User: A phenylalanine sits in a helix at the binding site of this Micrococcales peptidase, with tyrosines, serines and aspartates nearby. How does a helical minibinder meet such a surface?

Target: MVIRWQGVAIVGSVVAATVIPAGPASAWVDSRCGLWTATASYRHASGLSSVYITANVDAKGLWNSNSDVNFVPAASGQTEKVYMTAYNVWSADYDGLWTADDCNANGHSIGTVNVMLNRVYTDSYSSSGKKQVMVHELGHAIGLGHTGSASCSGQPIMYGSSDRYFTCGHIAPQTDDINGANALV

Starting binder: MNPIRSAFNRLVEKFNGNLDLIYEAMKKGLNPKLAEAVLKFLEKFEGKEFTLKELKEEFDKKLDEYLKSQ

Model: Its first helix lies along the target's Y121, D163, F166 and T167, while the turn after its second helix hydrogen-bonds to target residues D123, S124 and S126. All structures and outcomes here are computed predictions about the interface, not measurements. Each design is compared with the parent, the best binder so far.

User: What do the swaps L11I and A25W do?

Model: They are expected to hurt. L11 in helix 1 and A25 in helix 2 only graze the target's F166, and the variant finds no reliable pose. Tryptophan may be too bulky here, or branched isoleucine may strain the helix.

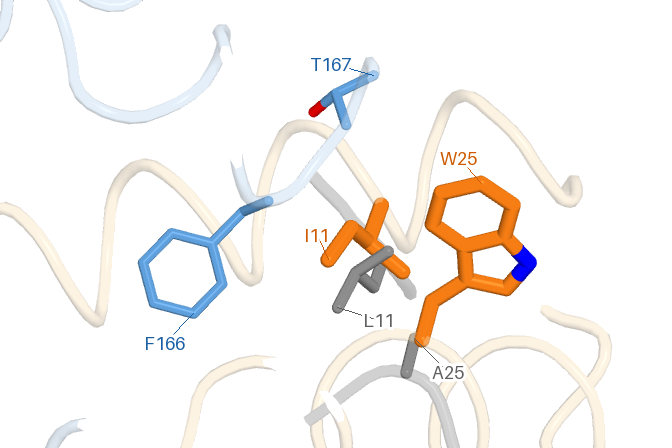
L11I and A25W by target F166 and T167, with old side chains gray, new ones orange and target residues blue. Only one of the repeated predictions is pictured each time, with dashes for its possible hydrogen bonds; the text counts only contacts that most of the models share.

User: And N2H, D60K and L63T?

Model: This design is predicted to bind far more weakly, with no convincing placement. N2 rests against the target's Y121. D60 and L63 in helix 4 make no lasting target contact, so any harm there may come through the binder's fold.

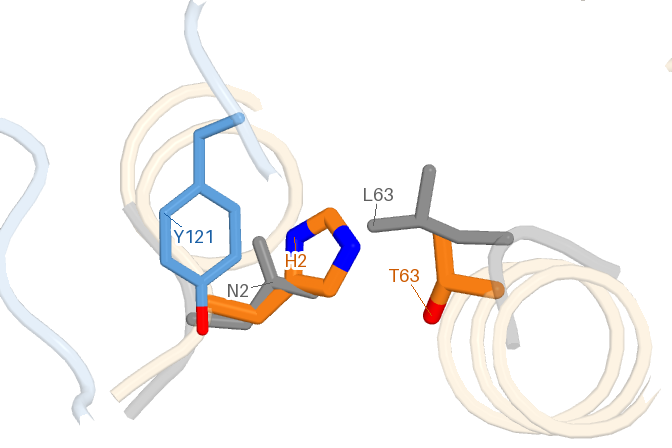
N2H and L63T, overlaid on the parent's pose, with target Y121.

User: What about S6R with K68R?

Model: The pair is expected to help. In helix 1, serine hardly reaches the target's D163, whereas arginine lies against it, plausibly because a long, positive side chain suits that acid. Position 68 has no steady contact either way, though its share cannot be separated. Both swaps enter the parent.

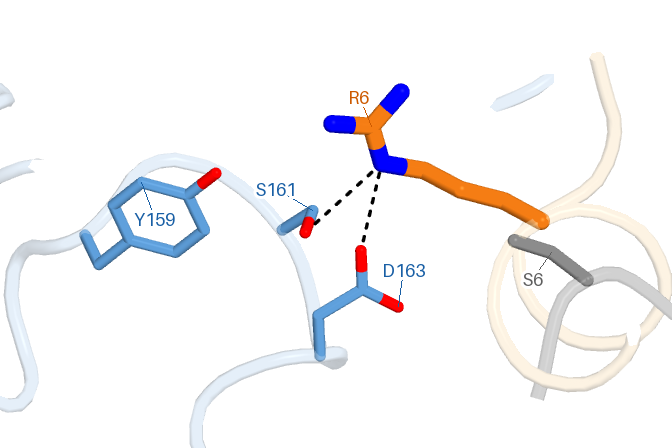
S6R near target Y159, S161 and D163.

User: How does R10Y with L30N fare?

Model: A much weaker binder is expected. The parent's R10 forms a salt bridge with target D163 and hydrogen-bonds to the A150 backbone, while its loop residue L30 covers F166. Tyrosine lacks the charge and asparagine the greasy surface, which may be why no clear pose emerges.

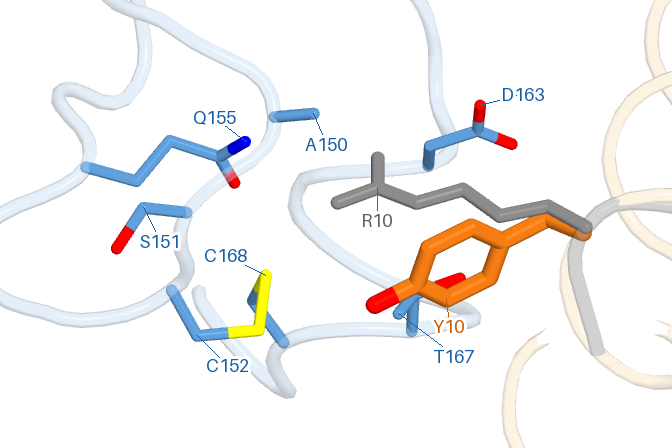
R10Y, overlaid on the parent's pose, near target A150, D163 and T167.

User: Suppose the swaps are M26L, K28L and L34Y.

Model: Predicted binding is far weaker, and the pose is uncertain. The binder's M26 brushes target F166, K28 bonds through its backbone to S126 and Y165, and L34 leans on S124. Leucine can make the same backbone bonds, so the contacts offer no simple explanation.

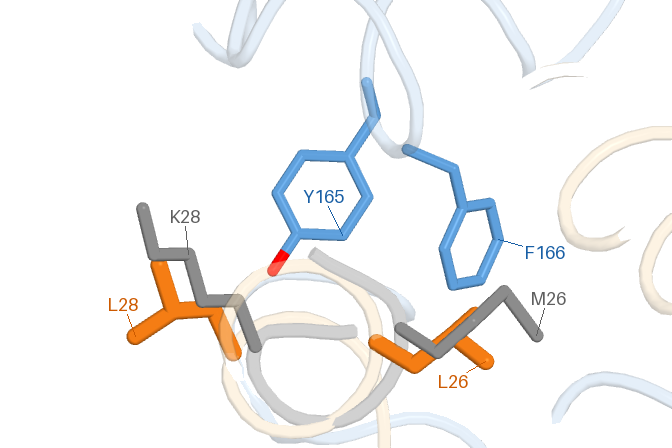
K28L and M26L beside target Y165 and F166.

User: What if L34Y comes with N31Q?

Model: That is expected to hurt, although the binder still docks. Q31 keeps asparagine's hydrogen bonds to the target's D123 and S124 backbone but stops nestling against S124, which Y34 still touches. The binder's L67 loses target Y121, while P3 gains D93 and Y94, and Q70 gains W90. The larger side chains may shift how the binder sits.

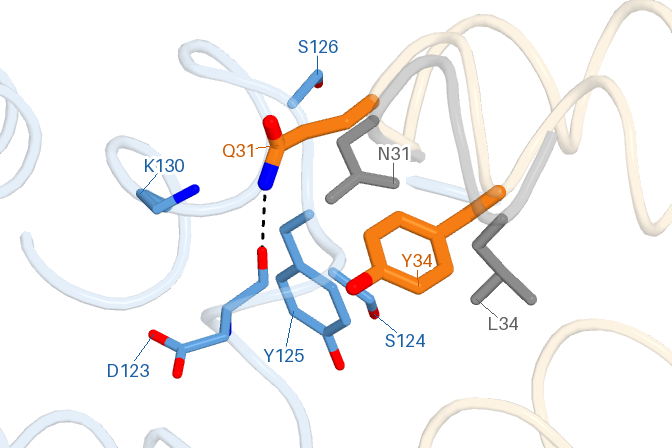
N31Q and L34Y along target D123 to S126, with K130.

User: Next, I4L and N31F?

Model: They are expected to hurt badly, leaving no dependable pose. I4 in helix 1 contacts the target's Y121 and Y125, and leucine changes its shape. Phenylalanine removes the amide N31 offers to the D123 backbone, a plausible cost.

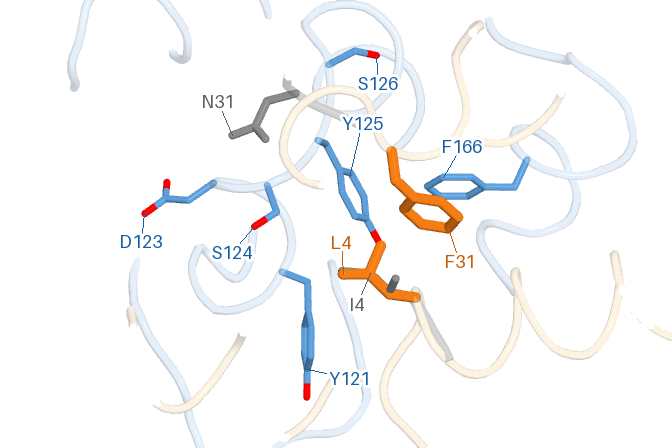
N31F and I4L, overlaid on the parent's pose, near target Y121, D123, S124 and Y125.

User: How about N2F, K28L and L67V?

Model: This variant is predicted to bind much more weakly and has no settled position. Both N2 and helix 4's L67 touch the target's Y121. Valine may fall short of that ring, or phenylalanine may crowd it, and K28L clouds the attribution.

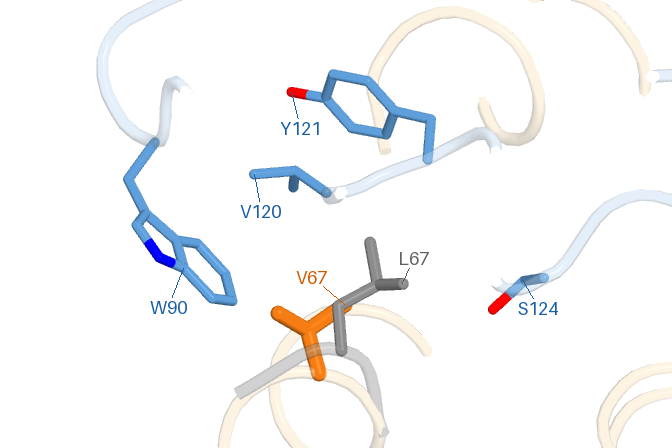
L67V, overlaid on the parent's pose, near target W90, V120, Y121 and S124.

User: And L11F, K14N and L30M together?

Model: Expect a far weaker binder. The parent's L11 and K14 lie against target T167, with K14 bonding to its backbone, and L30 meets F166. Asparagine may be too short for that bond, but with no trustworthy pose, any of the swaps could be responsible.

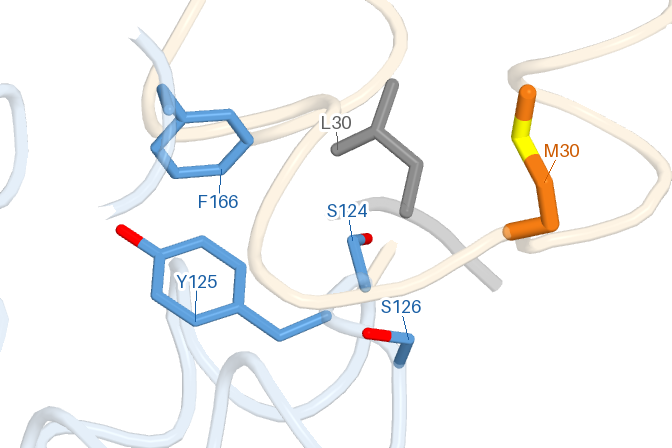
L30M, overlaid on the parent's pose, near target Y125 and F166.

User: What happens with A7P and L11V?

Model: The prediction is much weaker binding, without a defined pose. The binder's A7 sits against target F166, and L11 against T167. Proline lacks a backbone NH and valine favors helices poorly, so helix 1 may distort.

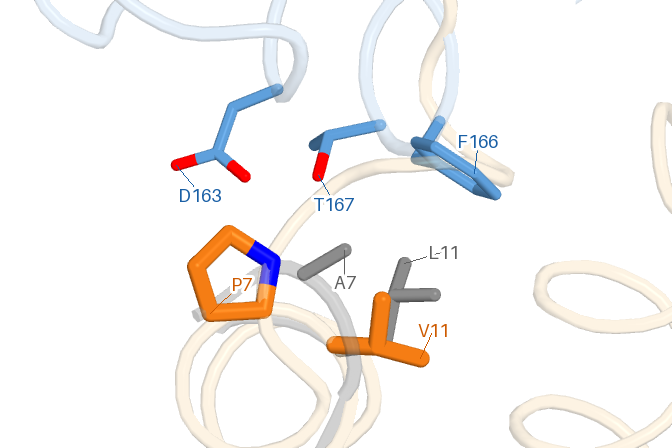
A7P and L11V, overlaid on the parent's pose, by target D163, F166 and T167.

User: What of M1W, N31I and L67I?

Model: These are expected to hurt severely, and docking becomes unreliable. The binder's M1 bonds to target D93 through its backbone, which tryptophan could also do. Isoleucine, however, cannot replace N31's side-chain bond to D123, and at 67 it may fit Y121 differently.

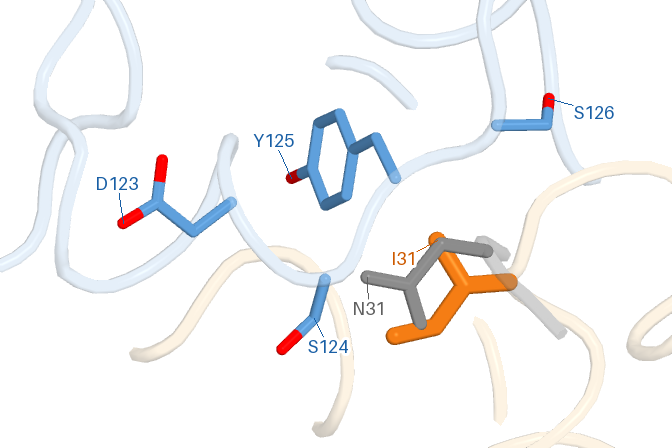
N31I beside target D123, S124, Y125 and S126.

User: How do P3G and R6Q compare with the parent?

Model: They are predicted to bind far more weakly, with no firm pose. P3 starts helix 1 against the target's D95 and Y121, and glycine gives up its ring and rigidity. Glutamine removes the positive charge beside D163. Both losses could matter.

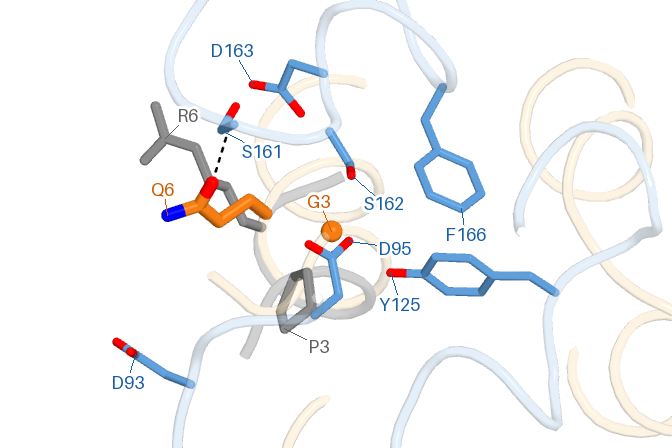
P3G and R6Q near target D93, D95 and D163.

User: And R10Q with L30A?

Model: A far weaker binder is expected here, with its placement unresolved. Glutamine cannot form R10's salt bridge to target D163, and alanine offers F166 much less surface than leucine. These positions also changed together earlier, so their effects remain entangled.

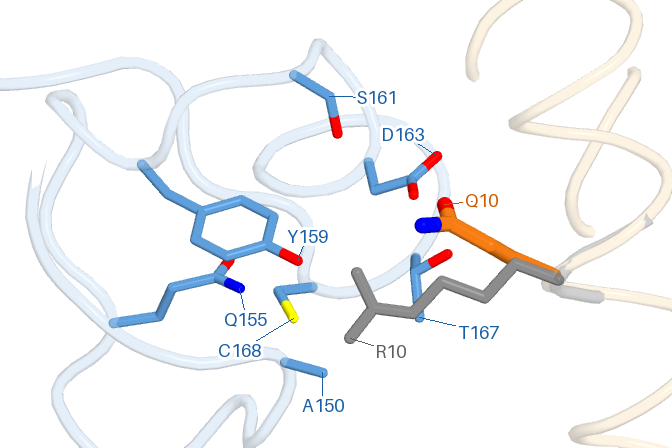
R10Q, overlaid on the parent's pose, near target A150, D163 and T167.

User: What about K28F, N31H and L67R?

Model: Predicted binding weakens sharply, and no credible pose remains. Rings replace K28 and N31 in the stretch that bonds to the target's D123, S124 and S126, perhaps crowding it. Arginine also puts a charge where leucine meets target Y121.

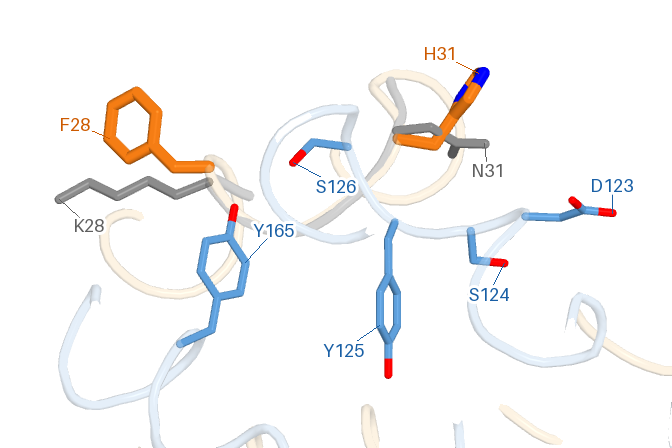
N31H and K28F by target D123 to S126 and Y165.

User: Suppose K14L comes with N16R.

Model: The pair is expected to hurt greatly, leaving the pose in doubt. N16, in a loop, has no stable target contact. Leucine lacks the amine K14 offers to the target's T167 backbone, which is the more direct explanation, though unproven.

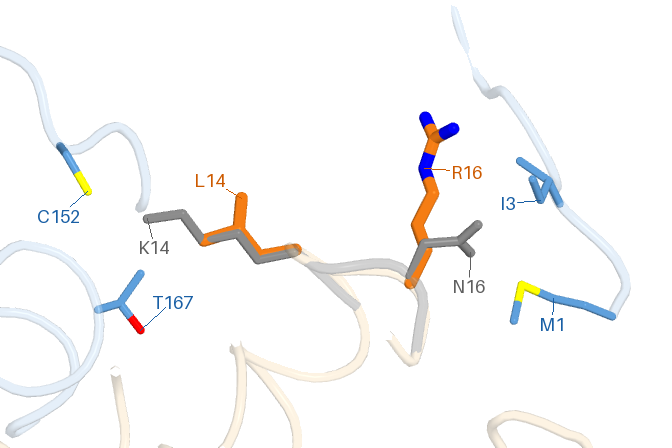
K14L and N16R, overlaid on the parent's pose, with target M1, I3, C152 and T167.

User: What do L21K and L34M do?

Model: This design is predicted to bind more tightly. Position 21 in helix 2 makes no steady target contact before or after, and M34 in helix 3 rests on target S124 as leucine does. Flexible methionine may fit better, but the contacts do not explain the gain. Both swaps join the parent.

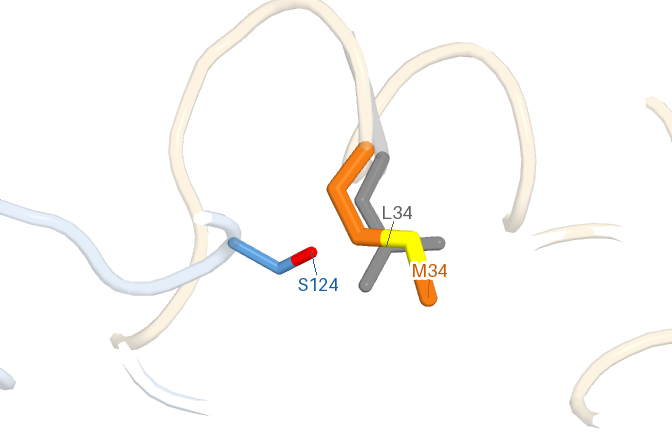
L34M beside target S124.

User: And I4V, Y66W and S69A?

Model: A stronger binder is expected. V4 only skims the target tyrosines that isoleucine presses on, W66 loses a faint touch on S124, and position 69 has no steady contact. Elsewhere, the binder's R68 gains target W90 and Q70 gains S124, while R10 loses A150 and T167. A slight repositioning may favor the binder's tail. All three swaps are kept.

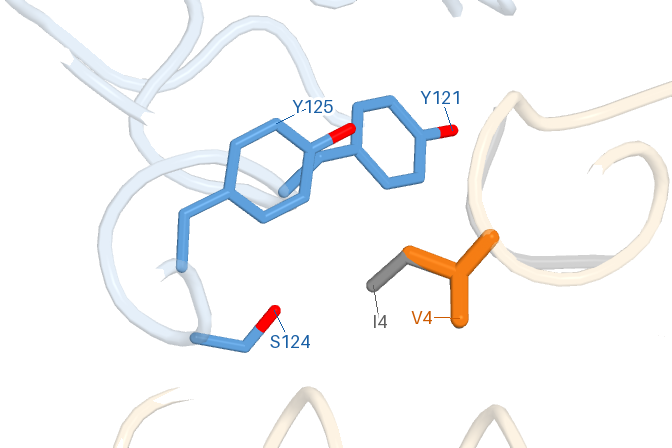
I4V near target Y121, S124 and Y125.

User: Which design is best overall?

Model: The one carrying I4V, S6R, L21K, L34M, Y66W, K68R and S69A. It is predicted to bind far more tightly than the starting binder, with a confidently modelled interface.

Final binder: MNPVRRAFNRLVEKFNGNLDKIYEAMKKGLNPKMAEAVLKFLEKFEGKEFTLKELKEEFDKKLDEWLRAQ

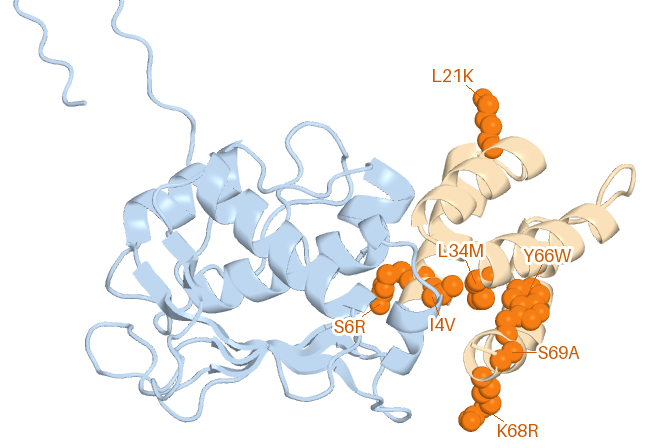
The final complex, with the target pale blue, the binder pale orange and changed side chains as orange spheres.

User: So what does this target want?

Model: The predictions favor arginines at binder positions 6 and 10 beside the target's D163, with L11 and a long hydrogen-bond donor, K14, at T167. Target F166 is met by small A7 and hydrophobic L30, and Y121 by N2, P3 and L67. The binder's backbone at 28, 29 and 31 bonds to the target's S124, S126 and Y165, with compact, polar N31 also reaching the D123 backbone. M34 and Q70 lie against target S124, and R68 against W90.

The predictions disfavor designs that remove the charges facing D163, replace N31 or L30, put tyrosine at 34, or set proline inside helix 1. Since every design combines swaps, these preferences are inferences, and no position is tested alone.